Mutating an antibody Fv against a DUF1488 family protein

The surface that this antibody Fv covered on its target, a DUF1488 family protein, was mostly helical. One helical stretch offered small and nonpolar side chains, another carried several acidic residues and an arginine, and the C-terminal tail lay at the edge. All structures and outcomes described here were computed predictions, and none was measured.

Target sequence: MNIYRHTFTAVCPNDAEVIVYSLEIRSPQMILVEHIKTATALIKEGYQEQIADELAERFGGDQVIKAVHQGVEIETVRLSG

Starting antibody: VH: EVQLVQSGAEVKKPGESLKISCKGSGYTFSIRSIGWVRQMPGKGLEWMGIIYFASGYARYSPSFQGQVTISADKSITTAYLQWSSLKASDTAMYYCARLDFNIGSGEDHWGQGTLVTVSS VL: DIVMTQTPLSSPVTLGQPASISCRSSQSLSYLGVEIFLYWLQQRPGQPPRLLIYEISNRASGVPDRFSGSGAGTDFTLKISRVEAEDVGVYYCMQDFQLPYTFGGGTKVEIK

Computed backbone of the complex, before any changes:
Amino acid sequence: MNIYRHTFTAVCPNDAEVIVYSLEIRSPQMILVEHIKTATALIKEGYQEQIADELAERFGGDQVIKAVHQGVEIETVRLSG
Amino acid sequence: EVQLVQSGAEVKKPGESLKISCKGSGYTFSIRSIGWVRQMPGKGLEWMGIIYFASGYARYSPSFQGQVTISADKSITTAYLQWSSLKASDTAMYYCARLDFNIGSGEDHWGQGTLVTVSS
Amino acid sequence: DIVMTQTPLSSPVTLGQPASISCRSSQSLSYLGVEIFLYWLQQRPGQPPRLLIYEISNRASGVPDRFSGSGAGTDFTLKISRVEAEDVGVYYCMQDFQLPYTFGGGTKVEIK
């Protein structure tokens, strides 16, 4: 079991604000850190729920992303089951 | 094991509406998304779009934006592809798929296909 | 949209001989030195497609080791070291580097 933590940014489609995301992945499978860096860097724009879906699809495991949107902290969880 | 089961073949006339389905079975918690792929008779594959069950968001290829609706009912792990007004050019085989983009996985699941025939 | 161009369109091959399929993308599929956004699918006659190769060179579950993928940037290759009768079908490359995801036009492998 590895726990990966990474910070990245993406633009909110609604107001064009740059949002800072905190990502945590808990995975029984090894994930190359370069793949995490690249996949998150390629996310230029999106809603938090959509970003969570796309990262869960790509990396699996149990995932949490956190960000602040207009002063509200949102934690989005995706579980592998 | 995970399986995707599509609704049966359809024979329709131009202008009619249609909604076809793709239902996940087995260990359905692992199904996060369903993509739709068109294959016109004798032609290659075309990615139409994808729906994510958790968010309910769909993403479309520009060629299909506004031409179809992709939707889902996550309570029964089912995705839908829908036309409000069919054209003869919609005649094709339609596959649903879960293409696992998970690094280190290498698994995929495809429905059996739904043949849609639209004839005037 | 990223255009994926496959060659050849048809590859008639003698049983037991190799086949090689090329896929070229209209833009680089490399980002920050990472090359993971290219896949190969196989579609046997009358069947749905199935995944053969993910992330350029990794074989999917249950895929024999006679299939191999390679490439980088814009140029990618699928090789079948010794073609068997069950390998007849159409092979597609696919990219997930950016939306919309796109496929190559397909390469038909057949026994001559």

Residues are numbered sequentially along each chain, without an antibody numbering scheme. At the start, the heavy-chain loops mainly faced the acidic stretch around target Asp53, Glu54 and Glu57, while the light-chain loops covered target Thr38, Ala41 and Leu42 and reached Arg58. Each design was made from, and compared with, the best one so far, called the incumbent.

Predicted affinity for the heavy-chain Arg32Trp design fell sharply. The arginine, in CDR-H1, had rested against target Ala56, and the tryptophan variant could not be placed reliably. A flexible, positive side chain probably suited this acidic neighbourhood better than a bulky, neutral ring.

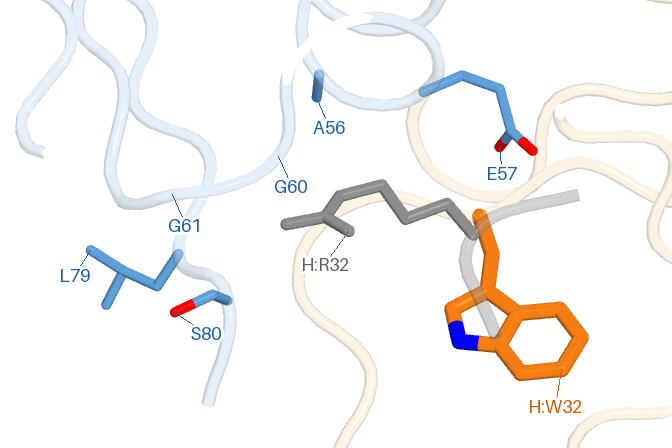
Heavy-chain Arg32Trp is laid onto the earlier pose, with the old side chain gray, the new one orange, and target residues including Ala56, Glu57 and Gly61 blue. The close-ups each come from a single predicted structure, whose polar contacts are dashed; the text counts only contacts that most of the models share.

The heavy-chain Arg59Gln design was predicted to associate with the target far less readily than the incumbent. This CDR-H2 arginine had formed a salt bridge with target Glu54, and with glutamine no dependable binding geometry emerged. Glutamine can donate hydrogen bonds but carries no charge, which suggested that polarity alone was insufficient.

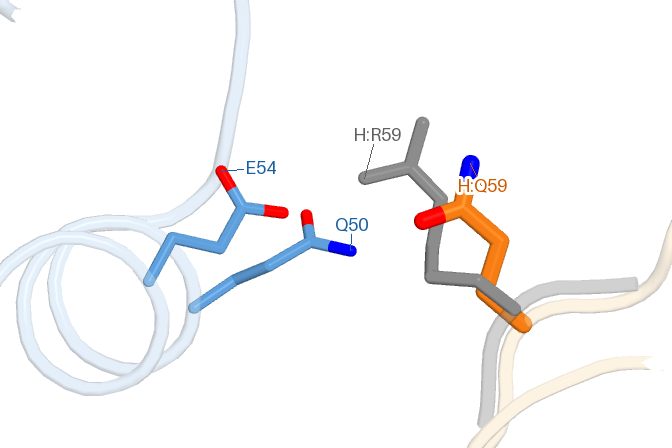
Heavy-chain Arg59Gln is overlaid on the earlier pose beside target Gln50 and Glu54.

In silico, the affinity of the heavy-chain Arg59Val design declined steeply. Its placement on the target was uncertain. Valine is short, branched and nonpolar, so it presumably offered neither the reach nor the charge with which arginine had engaged target Glu54.

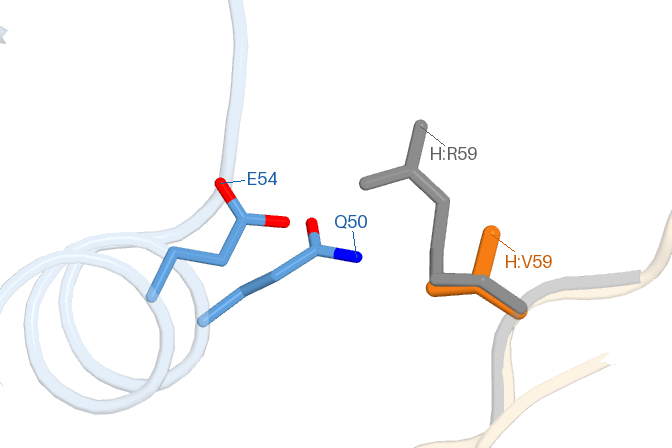
Heavy-chain Arg59Val is laid onto the earlier pose near target Gln50 and Glu54.

Incorporating heavy-chain Asn102Leu was predicted to reduce affinity. The asparagine, in CDR-H3, had only grazed target Glu57 and Arg58, and the leucine variant gave no trustworthy arrangement. Such light contacts explained little, although a purely nonpolar side chain may have been poorly suited to these charged neighbours.

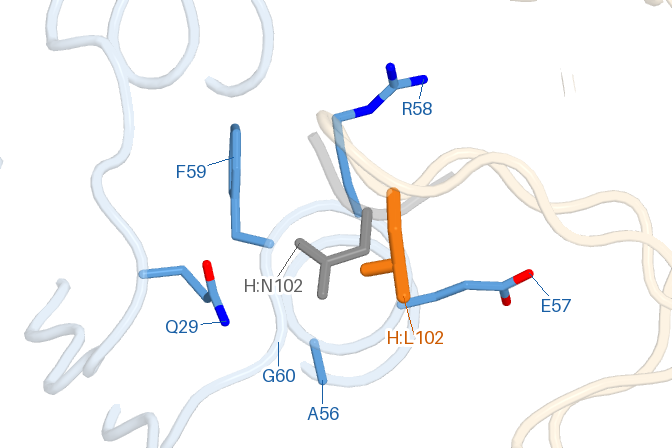
Heavy-chain Asn102Leu is shown with target residues including Glu57, Arg58, Phe59 and Gly60.

Predicted affinity for the light-chain Leu32Tyr design stayed about the same. The CDR-L1 leucine had brushed target Thr38 and Ala41, whereas tyrosine settled against Ala41. Closer contact from a larger side chain thus brought no evident benefit, and the mutation was not kept.

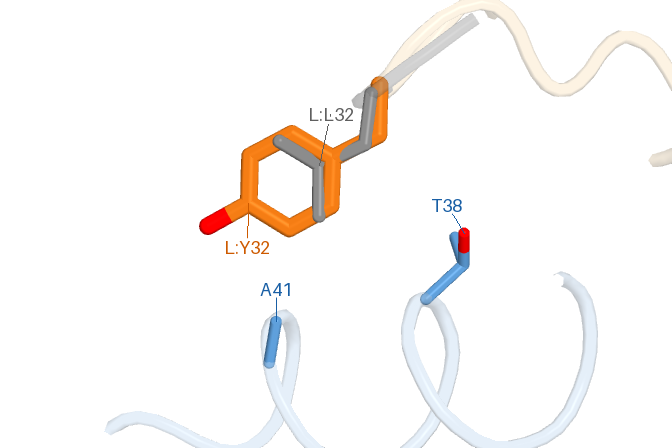
Light-chain Leu32Tyr is shown beside target Thr38 and Ala41.

The light-chain Phe37His design was expected to bind less readily than the incumbent. This CDR-L1 phenylalanine had lain against target Thr38, Leu42 and Arg58, spanning both helical stretches. The histidine's contacts could not be assigned with confidence, but its smaller, more polar ring was probably a poorer partner for the nonpolar parts of those residues.

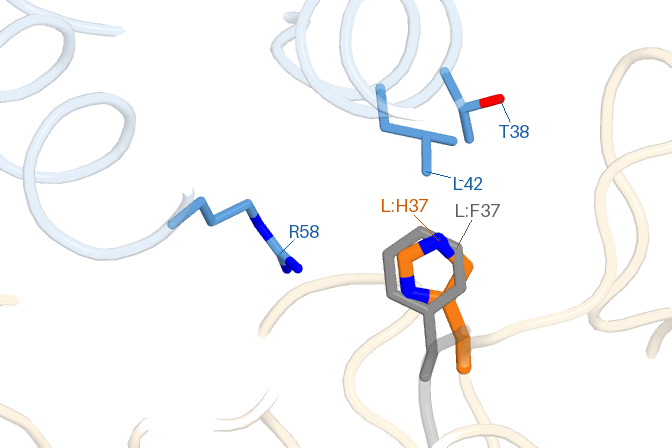
Light-chain Phe37His appears with target Thr38, Leu42 and Arg58.

The computed affinity of the heavy-chain Arg59Phe design dropped far below the incumbent's. Phenylalanine could not supply the salt bridge to target Glu54, and the modelled complex was unreliable. Polar, aliphatic and aromatic replacements had now all fared badly, pointing to the positive charge as the important feature.

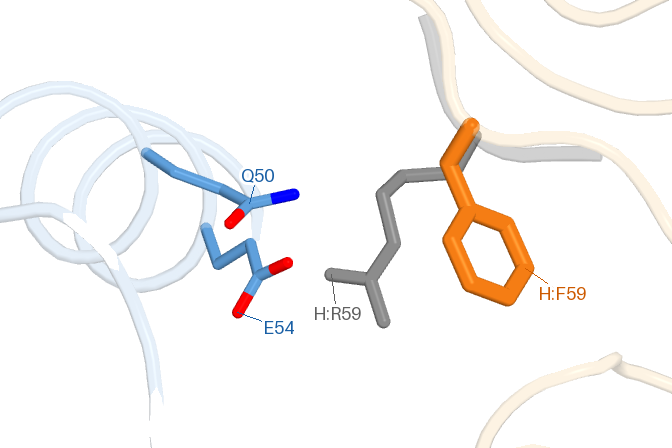
Heavy-chain Arg59Phe is superimposed on the earlier pose near target Gln50 and Glu54.

Introducing heavy-chain Phe29Ser was predicted to boost affinity. The CDR-H1 phenylalanine had leaned on target Ser80 and Gly81, while serine touched only Gly81. Elsewhere, a close approach between the negative charges of heavy-chain Asp100 and target Glu57 disappeared. A small polar residue may have suited the target's tail better, or the eased repulsion may have helped. This design became the incumbent.

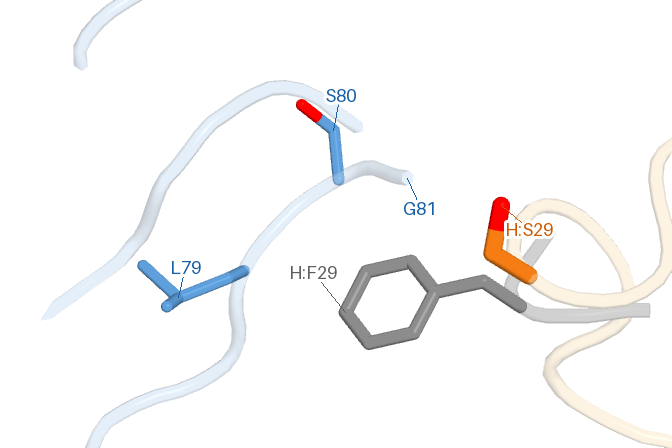
Heavy-chain Phe29Ser is shown beside target Leu79, Ser80 and Gly81.

When heavy-chain Arg59Gln was made on this new incumbent, predicted affinity went down sharply. The arginine had still been paired with target Glu54, and the glutamine variant again lacked a convincing placement. The apparent need for that salt bridge had survived the change in CDR-H1.

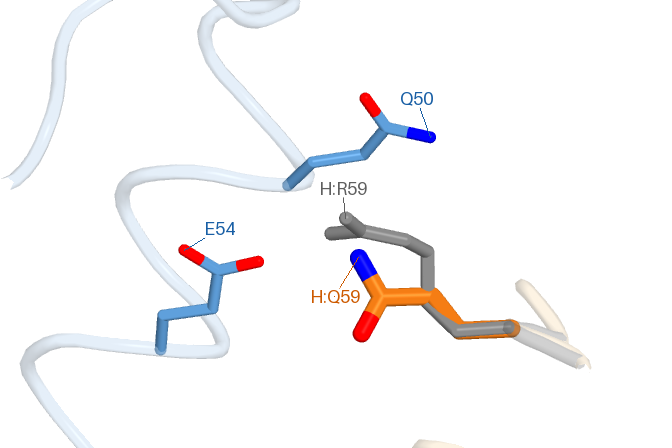
Heavy-chain Arg59Gln is laid onto the earlier design's pose with target Gln50 and Glu54.

The light-chain Tyr31Val design was modelled as associating less readily than the incumbent. This CDR-L1 tyrosine had covered target Thr38, Ala41 and Leu42, with a backbone hydrogen bond to Thr38 and a further hydrogen bond to Lys44. Valine retained only the packing against Thr38 and Leu42. Other contacts shifted in both directions: light-chain Leu32 reached target Lys37, for example, while light-chain Phe37 left target Thr38. Tyrosine's broad ring and polar tip seemed to provide a fit that valine could not.

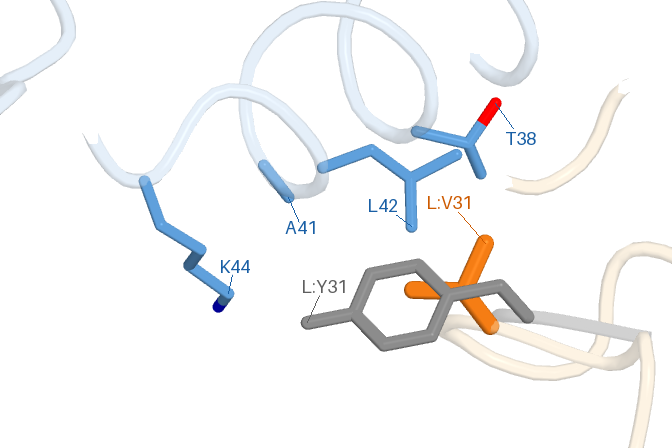
Light-chain Tyr31Val appears with target Thr38, Ala41, Leu42 and Lys44.

In silico, the heavy-chain Tyr57Ser design lost a great deal of affinity relative to the incumbent. The CDR-H2 tyrosine had pressed against target Gln50, and with serine the binding geometry was left in doubt. Serine preserved a hydroxyl group, so the missing ring and its reach were the likelier cause.

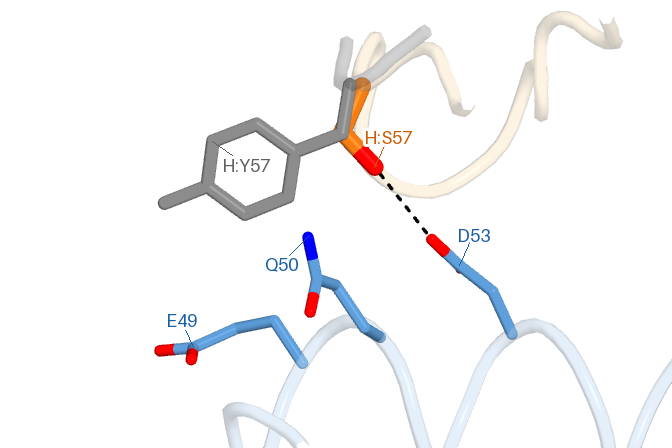
Heavy-chain Tyr57Ser is shown near target Glu49, Gln50 and Asp53.

Incorporating heavy-chain Asn102Gln was predicted to raise affinity greatly. In the incumbent, the asparagine had hydrogen-bonded to the backbone of target Gly60. Glutamine, longer by one methylene group, instead lay against target Arg58 and Phe59. Since leucine had fared worse here, albeit before Phe29Ser, the benefit plausibly came from extra reach combined with a polar amide.

The effects also spread beyond CDR-H3. Heavy-chain Tyr57 gained contact with target Glu49, and heavy-chain Arg59 with target Gln50 and the backbone of Glu45. Hydrogen bonds from heavy-chain Arg32 to the backbone of target Gly61 and from light-chain Tyr31 to target Lys44 were lost, as was contact between light-chain Ile36 and target His35. The design, now heavy-chain Phe29Ser/Asn102Gln, became the incumbent.

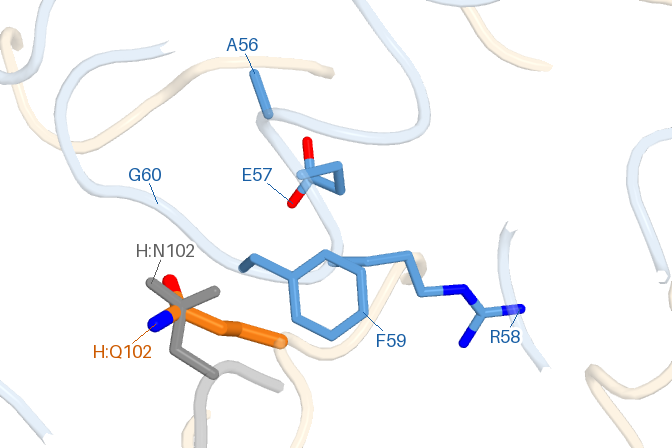
Heavy-chain Asn102Gln is shown along the target segment from Ala56 to Gly60.

Predicted affinity for the heavy-chain Arg32Leu design went far down. The arginine had been touching target Ala56 and Glu57, and no reliable complex was obtained with leucine. Together with the tryptophan result, this suggested that hydrophobic bulk could not stand in for a long, positive side chain next to the acidic helix.

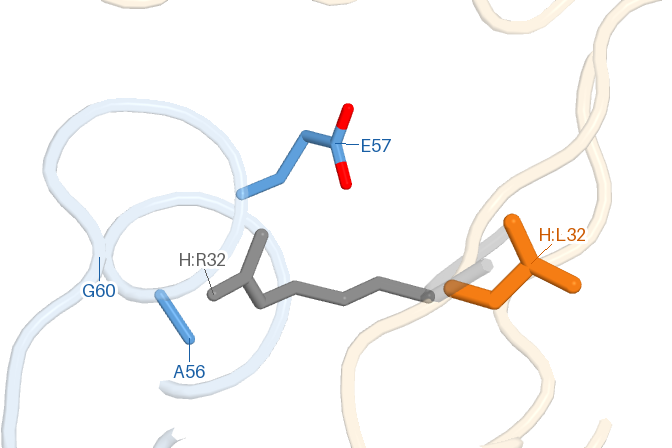
Heavy-chain Arg32Leu appears beside target Ala56, Glu57 and Gly60.

The heavy-chain Tyr57Arg design was predicted to associate much less readily than the incumbent. The tyrosine had rested on target Glu49 and Gln50, whereas the arginine's position was uncertain. Nearby acidic residues evidently did not guarantee a benefit from positive charge. As with serine, the loss of a flat aromatic surface was a reasonable explanation.

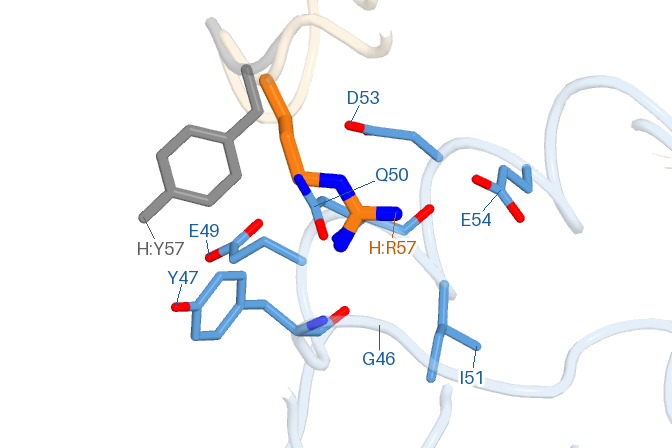
Heavy-chain Tyr57Arg is overlaid on the earlier pose among target residues including Glu49, Gln50, Asp53 and Glu54.

The computed affinity of the heavy-chain Ser33Gly design declined greatly. This CDR-H1 serine had hydrogen-bonded to target Glu57, and glycine still did so through its backbone. Light-chain Ile36 regained target His35, but heavy-chain Arg59 lost target Gln50 and light-chain Leu32 lost target Lys37. These modest changes did not fully explain so large a drop. The backbone bond may have been a poor substitute for the hydroxyl, or glycine may have loosened the loop.

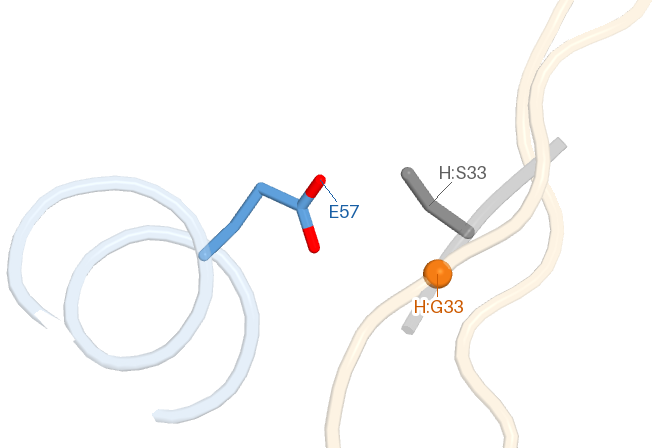
Heavy-chain Ser33Gly is shown with target Glu57.

Introducing heavy-chain Asp100Thr was predicted to increase affinity. The CDR-H3 aspartate had again been sitting close to target Glu57 in the incumbent, whereas threonine made no persistent contact with the target. Light-chain Tyr31 recovered its hydrogen bond to target Lys44 but lost its backbone bond to Thr38, and heavy-chain Arg59 released target Glu45 and Gln50. Relief of repulsion between like charges was the simplest reading, since a residue can help without making a contact of its own. The mutation was kept.

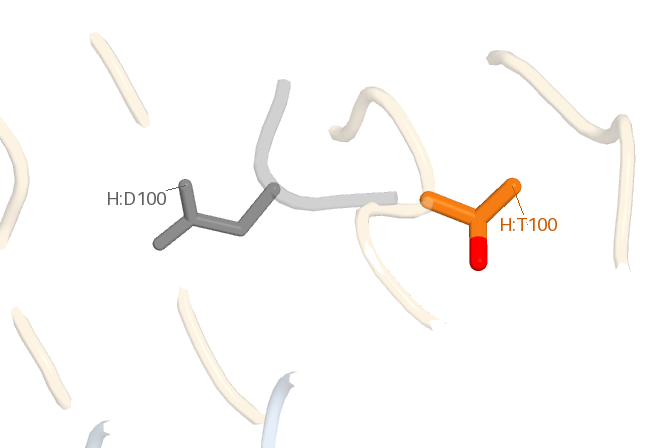
Heavy-chain Asp100Thr is shown with the old binder laid onto the new pose and no target residue near enough to draw.

The best design overall was heavy-chain Phe29Ser/Asn102Gln/Asp100Thr, with the light chain unchanged. Its predicted binding was far better than that of the start, and its interface was modelled with confidence.

Final antibody: VH: EVQLVQSGAEVKKPGESLKISCKGSGYTSSIRSIGWVRQMPGKGLEWMGIIYFASGYARYSPSFQGQVTISADKSITTAYLQWSSLKASDTAMYYCARLTFQIGSGEDHWGQGTLVTVSS VL: DIVMTQTPLSSPVTLGQPASISCRSSQSLSYLGVEIFLYWLQQRPGQPPRLLIYEISNRASGVPDRFSGSGAGTDFTLKISRVEAEDVGVYYCMQDFQLPYTFGGGTKVEIK

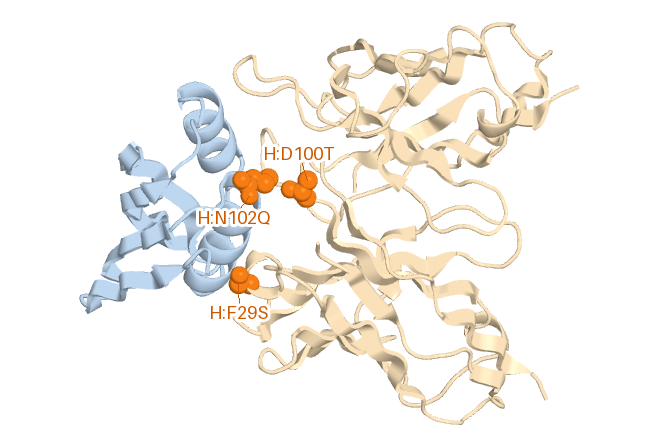
The whole final complex is shown with the target pale blue, the binder pale orange, and the side chains that differ from the start as orange spheres.

Along the target's acidic helix, the predictions favored arginine at heavy-chain 59 to pair with Glu54, arginine at heavy-chain 32 beside Ala56, serine at heavy-chain 33 to bond with Glu57, and tyrosine at heavy-chain 57 near Glu49 and Gln50. They also preferred neutral threonine at heavy-chain 100, the longer amide of glutamine at heavy-chain 102 against target Arg58 and Phe59, and a small serine at heavy-chain 29. Over target Thr38 and Leu42, they favored the aromatic rings of light-chain Tyr31 and Phe37, while light-chain 32 accepted leucine or tyrosine. Target Arg58 was also held by a salt bridge from light-chain Asp96 and a backbone hydrogen bond from heavy-chain Ile103, though neither was tested by mutation.

The predictions disfavored removing either of those arginines, replacing the contacting aromatic residues at heavy-chain 57 and light-chain 31 and 37, and placing glycine at heavy-chain 33 or leucine at heavy-chain 102. Charge appeared to depend on placement: a negative side chain near target Glu57 was best avoided, yet a positive one was no substitute for the ring of heavy-chain Tyr57.